The target is an AraC effector-binding domain-containing protein from the Bacteroidota/Chlorobiota group.

Target sequence: MDTKIIHEPLEISIYGFSGVALNKDYVGTAFRLMDKMWGIVKSQNIADEGVNIWIYEPDEQVFAGVKLKDVPPQDSGLEFKKIIINRYAYYKHTGPYNMIPQAGSKMKKEIAEQGYNISSPYIEIYGHSTPDPAKSETELLMALKE

Starting minibinder: MDDESAEDIIQILLNMMKNAEGAAAFIAAIFGDPDALEAIYEALGLSDEDREALLRILFQLYFRYMQRQDEDDD

Backbone model:
Amino acid sequence: MDTKIIHEPLEISIYGFSGVALNKDYVGTAFRLMDKMWGIVKSQNIADEGVNIWIYEPDEQVFAGVKLKDVPPQDSGLEFKKIIINRYAYYKHTGPYNMIPQAGSKMKKEIAEQGYNISSPYIEIYGHSTPDPAKSETELLMALKE
Amino acid sequence: MDDESAEDIIQILLNMMKNAEGAAAFIAAIFGDPDALEAIYEALGLSDEDREALLRILFQLYFRYMQRQDEDDD
Repeated sequence: MDTKIIHEPLEISIYGFSGVALNKDYVGTAFRLMDKMWGIVKSQNIADEGVNIWIYEPDEQVFAGVKLKDVPPQDSGLEFKKIIINRYAYYKHTGPYNMIPQAGSKMKKEIAEQGYNISSPYIEIYGHSTPDPAKSETELLMALKE
Repeated sequence: MDDESAEDIIQILLNMMKNAEGAAAFIAAIFGDPDALEAIYEALGLSDEDREALLRILFQLYFRYMQRQDEDDD
């Protein structure tokens, strides 16, 4: 199976914005939050690590953020989000972003086949852009119930 | 569905990206315009799954142009 089960805790600390995905428009909402975040990061010249992270939580909650090199100015307007997951499924998707939903469906099937139950959050970690979409790397993480 | 309208919209988008500085900003404007998104969905006859796929294609283009801008600064 391509989906790995990671039993070591993961901590993610990012800065960005939260919102609610009205009409279950998860991708559109995450994008708009991320674009707002990039507007601040670029205009205030905040040093970032270039790693976009989208976090999906129950009740249509979405957070889109980036890892920063340093704590940003307190008045930057950026929200801080810290996530700790103790056990999660991991899959590295290599390919175009429009194929991510299919990779997610494959993950869910493989998680069930391994005897685990999916919890929240679901996390998408976007690597650096590539000229060839077929070589783009996106890490998909799904928290697991104990 | 009017396939000519879908092709026209795609061609208009491609032309605008070629002619406008800040192609990433143009894509972001589409995401922030519910009427533009709905027109695209309707013109292309997209299912909910296909709508997500389109948004992810647009995001990937946005990210590529955004990173190119950063590399070109120096």

Every structure and every effect on binding described here is a computed prediction, not a measurement.

In trial 1, Phe31His with Leu37Asn probably leaves the binder holding the target less tightly. In helix 2, the binder's Phe31 lies against target Gly28 and Phe31, and its backbone hydrogen-bonds to target Arg32. Histidine trades these for a hydrogen bond to target Asp35, apparently a poor exchange for nonpolar contact. Leu37, in helix 3, only grazes the target, and asparagine makes no lasting contact.

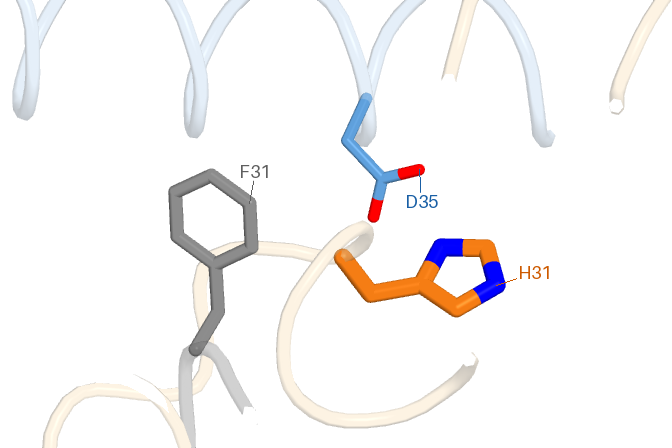
Phe31His near target Asp35, with the old binder laid onto the new pose, the old side chain gray, the new one orange and target residues blue. Here and below, any dashes link polar atoms that lie close in one sampled model; some don't hold up in repeat predictions, and the text doesn't count them.

With Gly32Tyr and Phe63Leu in trial 2, the binder's predicted hold tightens. Glycine hardly reaches the target, whereas tyrosine rests against target Arg32 and Asp35 and hydrogen-bonds to the latter. In helix 4, leucine keeps target Tyr97 but gives up phenylalanine's contacts with Gly127, His128 and Ser129. The tyrosine is the more visible gain, though neither substitution is tested alone. Both are carried forward.

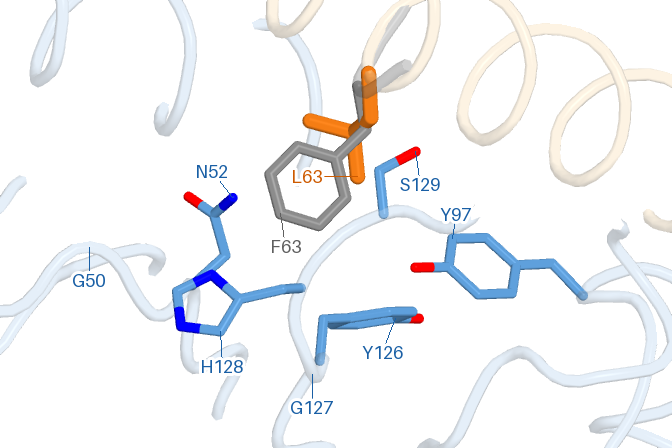
Phe63Leu beside target Tyr97 and the stretch from Tyr126 to Ser129.

Trial 3, Glu52Trp with Gln60Leu: predicted binding deteriorates sharply versus the best design so far. Both sit in helix 4, where Glu52 meets target Val27 and Pro101, and Gln60 hydrogen-bonds to target Ser136 and the backbone of Tyr97. Leucine's side chain cannot make those bonds, and tryptophan may be too bulky, but the new complex is too uncertain to show either effect.

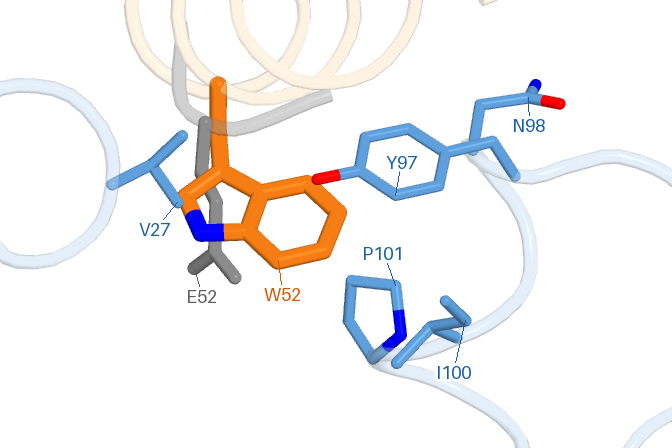
Glu52Trp near target Val27, Ile100 and Pro101.

I'd call Tyr32Ile with Glu52Ser, trial 4, a heavy loser for predicted binding. Isoleucine loses tyrosine's hold on target Asp35 and only brushes Arg32. Serine loses target Pro101 and scarcely reaches Val27. Both replacements seem too short to span the gap.

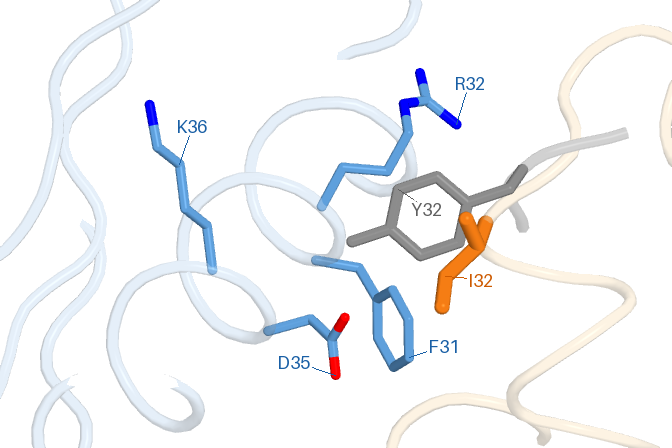
Tyr32Ile facing target Arg32 and Asp35.

In trial 5, Phe31Lys with Gln67Asn probably weakens binding. Lysine forms a salt bridge with target Asp35 but abandons the ring's contacts, and the binder's Tyr32 loses its own hydrogen bond to Asp35. Late in helix 4, the shorter asparagine drops Gln67's contact with target Ser129. New contacts with target Pro96 and Pro133 do not appear to compensate.

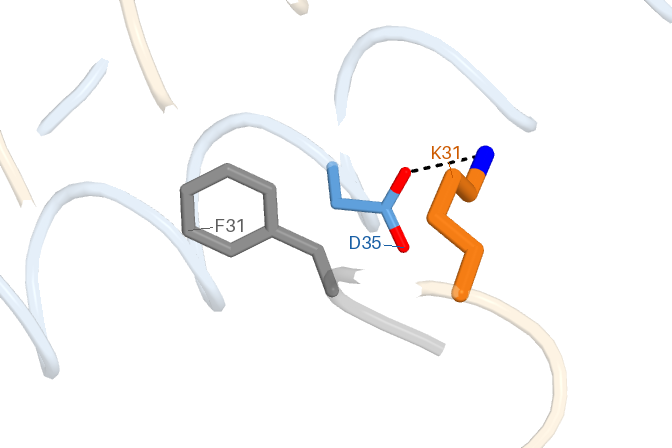
Phe31Lys near target Asp35, with the old binder laid onto the new pose.

With Phe31Leu and Gln67Asp in trial 6, the predicted hold loosens greatly. Leucine keeps target Phe31 and the backbone bond to Arg32 but misses Gly28, so hydrophobicity alone may not replace the broad ring. Aspartate only skims target Ser129, and the binder's Leu63 slips off target Tyr97.

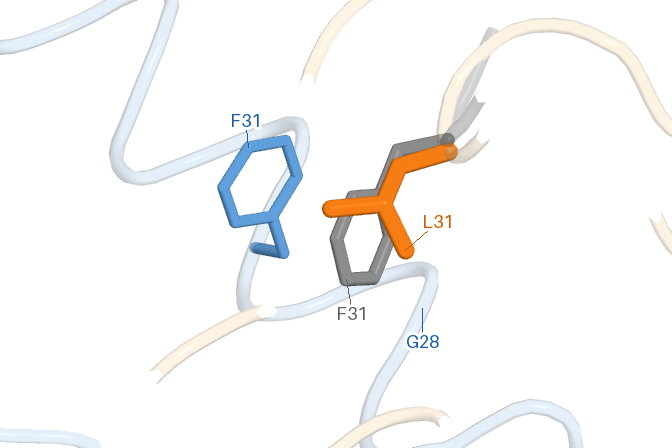
Phe31Leu beside target Gly28 and Phe31.

Trial 7, Leu55Phe with Gln60Ile: computed binding falls far below the best design so far. In helix 4, Leu55 rests on target Val27, where a ring might be crowded. Isoleucine removes the side-chain hydrogen bonds at position 60. No reliable pose emerges, so these explanations remain guesses.

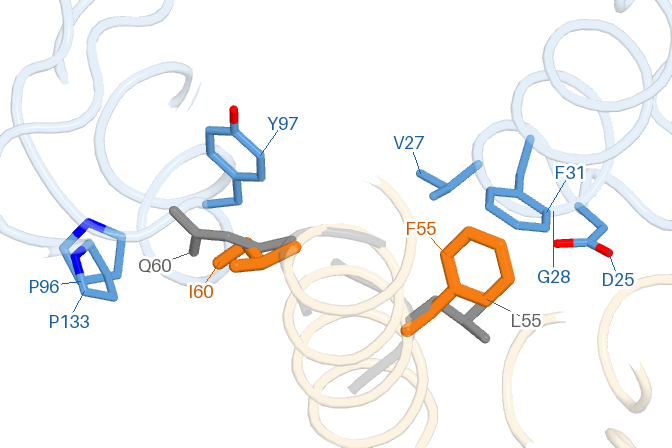
Gln60Ile and Leu55Phe near target Val27, Tyr97 and Pro133.

I'd call Leu55Tyr with Phe59Leu, trial 8, a loser for modelled binding. Tyrosine keeps target Val27 and adds Gly28. The binder's Phe59, in helix 4, sits among target Phe31, Met34, Trp54, Tyr97 and Tyr126, and leucine touches them all too. It may fill this largely aromatic pocket less well, but the contacts alone do not explain the loss.

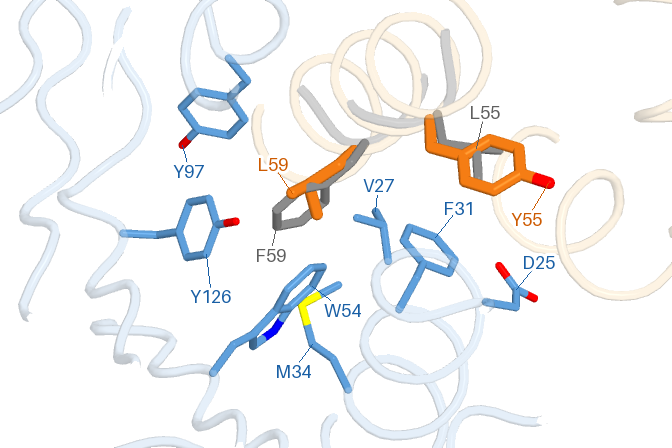
Phe59Leu and Leu55Tyr among target Val27, Phe31, Met34, Trp54, Tyr97 and Tyr126.

In trial 9, Leu63His with Arg64Thr probably leaves binding about as tight. Histidine replaces leucine's nonpolar contact with target Tyr97 by a hydrogen bond and also reaches Ser129. Arginine and threonine both only graze the target loop around Thr130, so little seems at stake there. Neither substitution is kept.

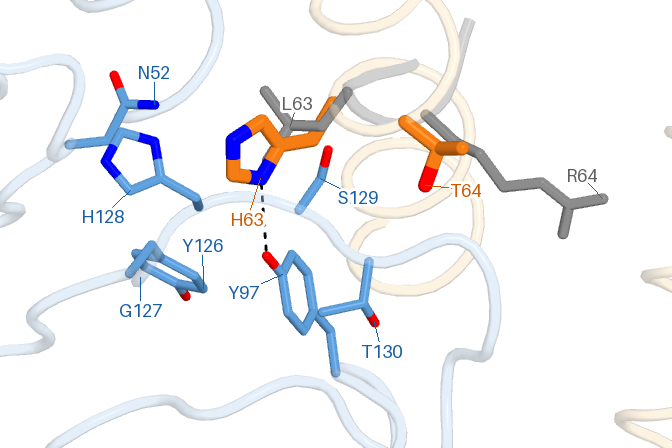
Leu63His and Arg64Thr near target Tyr97, Ser129 and Thr130.

With Phe31Leu and Leu63Tyr in trial 10, the modelled hold loosens greatly. Tyrosine keeps target Tyr97, reaches Ser129, and hydrogen-bonds to Asn52 and the backbone of Gly127. Leucine at position 31 again misses target Gly28. Its presence in both steep drops, here and in trial 6, makes it the likelier cause.

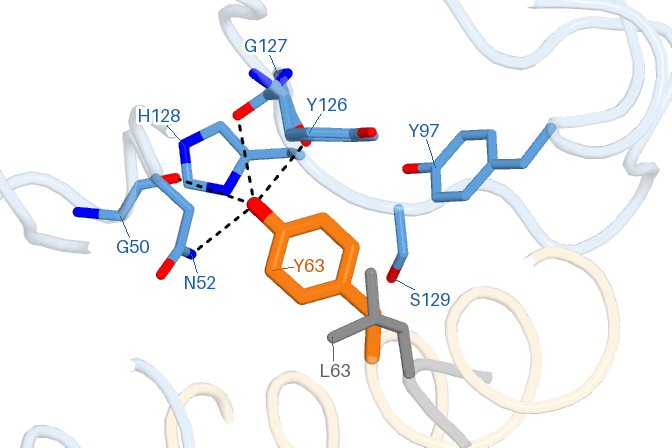
Leu63Tyr beside target Asn52, Tyr97, Gly127 and Ser129.

Trial 11, Leu55Ser with Gln60Leu: predicted binding deteriorates steeply. Serine offers little nonpolar surface to target Val27, and leucine cannot reproduce glutamine's bonds to target Tyr97 and Ser136. The binder cannot be placed with confidence, as in trials 3 and 7, which casts suspicion on their shared feature, an aliphatic residue at position 60.

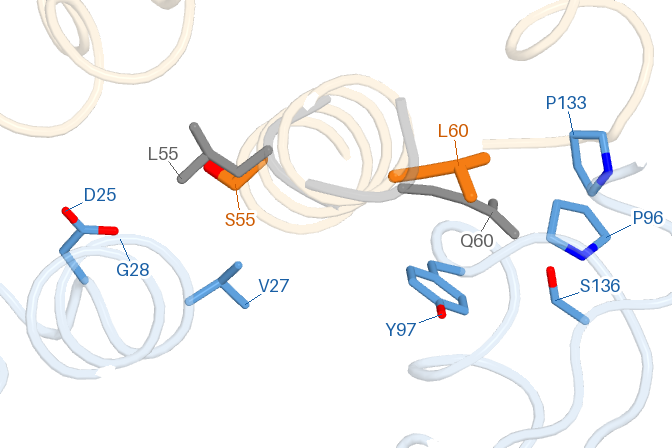
Gln60Leu and Leu55Ser near target Val27, Tyr97 and Ser136.

I'd call Gln60Tyr with Asp73Asn, trial 12, neutral for predicted binding. Tyrosine loses glutamine's hydrogen bonds but makes others to the backbone of target Thr130 and Pro131, while lying against Tyr97, Ser129 and Pro133. These plausibly make up the difference. Binder position 73 has no lasting target contact either way, and the pair is not kept.

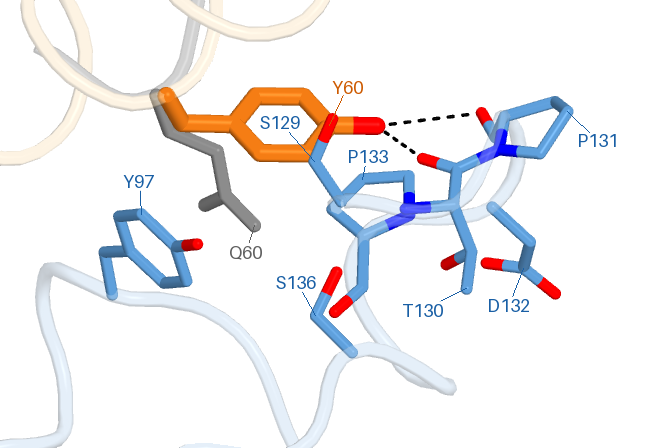
Gln60Tyr beside target Tyr97, Ser129, Thr130, Pro131 and Pro133.

In trial 13, Phe31Arg with Tyr62Phe probably leaves the binder bound far less tightly. Like lysine, arginine swaps the ring's contacts for a salt bridge to target Asp35. In helix 4, phenylalanine keeps Tyr62's contacts with target Phe31 and Met34 but lacks the hydroxyl that bonds to Asp35. The binder's Tyr32 loses its bond there too, and the salt bridge seems unable to cover these losses.

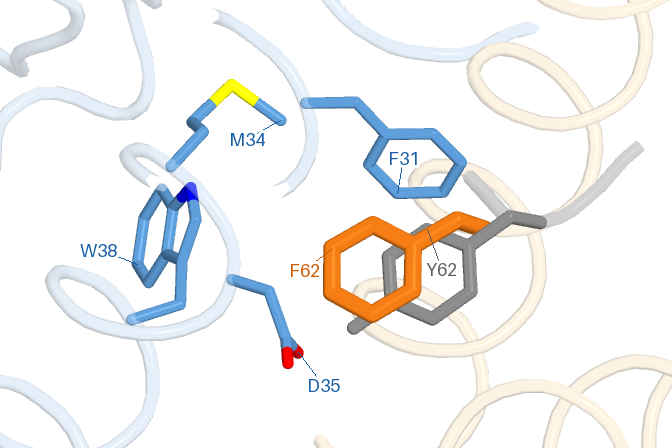
Tyr62Phe beside target Phe31, Met34 and Asp35.

With Ile57Asn and Leu63Tyr in trial 14, the predicted hold is essentially unchanged, and neither is kept. In helix 4, asparagine preserves isoleucine's contact with target Asn98 and adds a hydrogen bond. Tyrosine bonds to target Asn52 and the backbone of Tyr126 and Gly127. The new bonds may only repay the cost of taking polar groups out of water. Leu63Tyr looks tolerable here, which points further to Phe31Leu in trial 10.

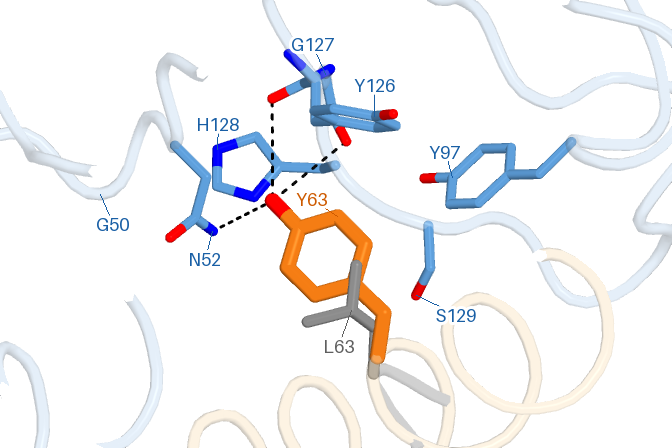
Leu63Tyr near target Asn52, Tyr97, Tyr126 and Gly127.

Trial 15, Leu63Ile with Gln67Arg: computed binding holds about steady, and the best design so far stands. Isoleucine loses target Tyr97 and only brushes Asn52 and Ser129, while arginine preserves glutamine's contact with Ser129. Position 63 appears forgiving.

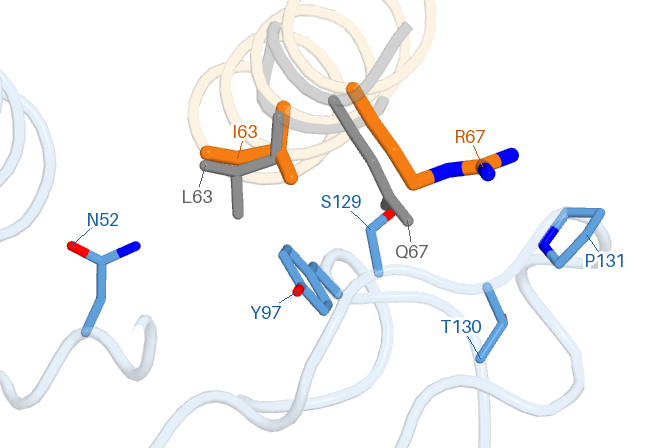
Leu63Ile and Gln67Arg near target Asn52, Tyr97 and Ser129.

I'd call Ala23Pro with Met66Arg, trial 16, a winner for predicted binding. Position 23, in helix 2, has no lasting target contact before or after. In helix 4, Met66 has none either, and arginine merely grazes target Lys42. The binder's Arg64 gains contact with target Pro131, but the contacts do not really explain the improvement. Both substitutions are carried forward.

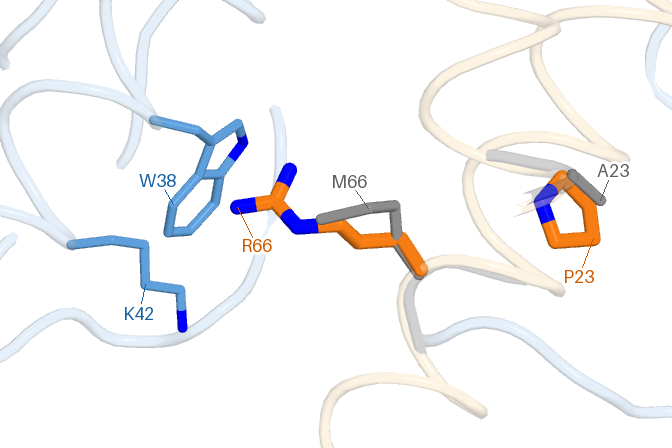
Met66Arg and Ala23Pro, with target Trp38 and Lys42 drawn.

In trial 17, Ala28Phe with Arg64Gln probably weakens binding. The binder's small Ala28, in helix 2, fits against target Phe31, while phenylalanine meets Asp35 instead. Glutamine trades target Pro131 for a hydrogen bond to the backbone of Thr130. The binder's Tyr32, Arg56 and Tyr62 also lose some contact, suggesting that the bulky ring disturbs the fit.

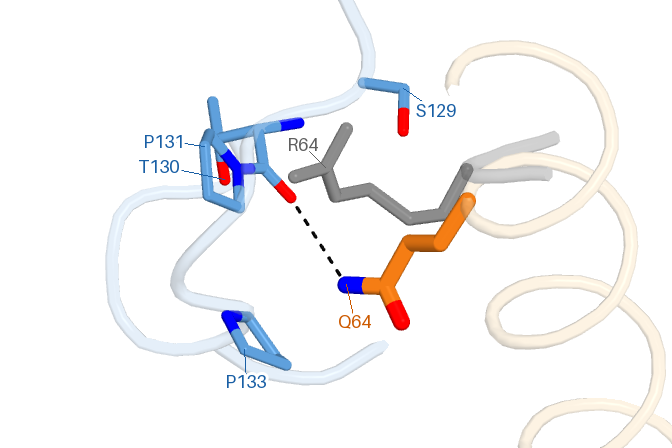
Arg64Gln near target Thr130 and Pro131.

With Tyr32Glu and Gln60Trp in trial 18, the predicted hold loosens. Glutamate still touches target Arg32 but loses Asp35, whose like charge may repel it. Tryptophan keeps target Tyr97 and Pro133 and replaces glutamine's hydrogen bonds with a bond to the backbone of Thr130. Either substitution could be responsible.

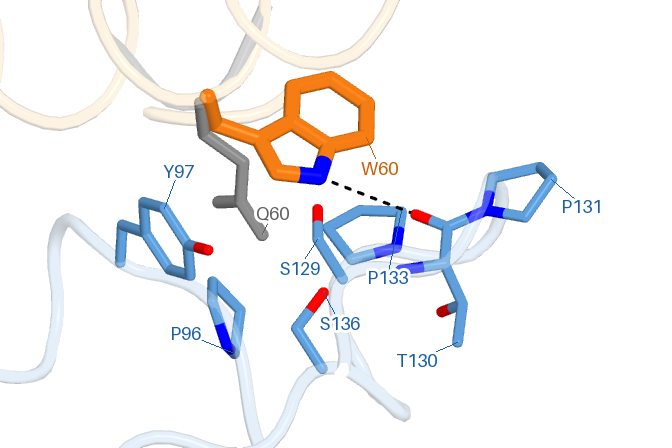
Gln60Trp beside target Tyr97, Thr130, Pro133 and Ser136.

Trial 19, Leu54Phe with Gln67Glu: modelled binding stays about level with the best design so far, and neither is kept. Position 54, in helix 4, makes no lasting target contact with either residue. Glutamate loses glutamine's hydrogen bond to target Ser129 but stays against it, so length may matter more here than charge.

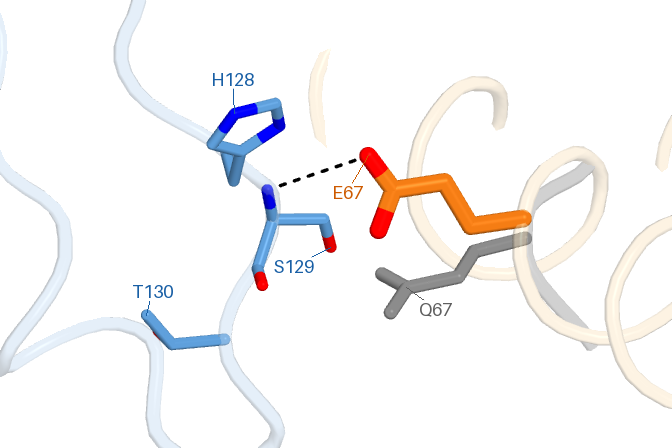
Gln67Glu near target His128, Ser129 and Thr130.

The best design overall comes from trial 16. It carries Ala23Pro, Gly32Tyr, Phe63Leu and Met66Arg, has a confidently modelled interface, and is predicted to bind far better than the starting design.

Final sequence: MDDESAEDIIQILLNMMKNAEGPAAFIAAIFYDPDALEAIYEALGLSDEDREALLRILFQLYLRYRQRQDEDDD

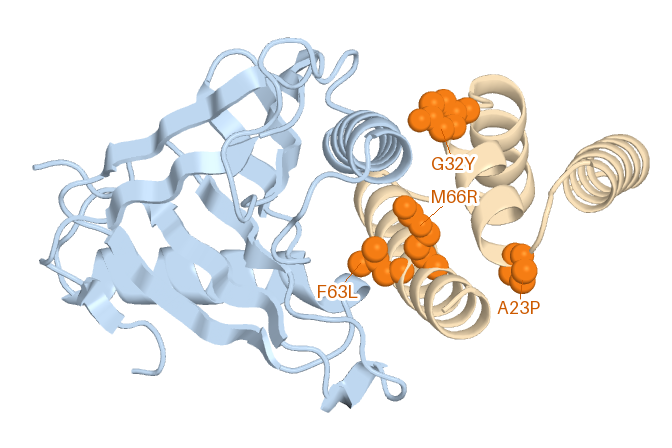
The whole final complex, with the target pale blue, the binder pale orange and side chains that differ from the start as orange spheres.

Because substitutions come in pairs, single-position preferences are inferences. On binder helix 2, the predictions favor a small residue at 28, phenylalanine at 31 against target Gly28 and Phe31, and tyrosine at 32 reaching target Asp35. On helix 4, they favor Glu52 and Leu55 over target Val27, Phe59 in the aromatic pocket, and Tyr62 with its hydroxyl on target Asp35. Position 60 suits a side chain that hydrogen-bonds, glutamine or tyrosine. The binder's Arg56, never varied, looks central, with a salt bridge to target Glu124 and a hydrogen bond to Tyr126.

Position 63 accepts varied side chains, and 67 seems to prefer one long enough to reach target Ser129. Pro23 and Arg66 are favored together for unclear reasons. The predictions argue against aliphatic residues at 60, against losing tyrosine at 32, and against replacing the binder's Phe31, even to gain a salt bridge with target Asp35.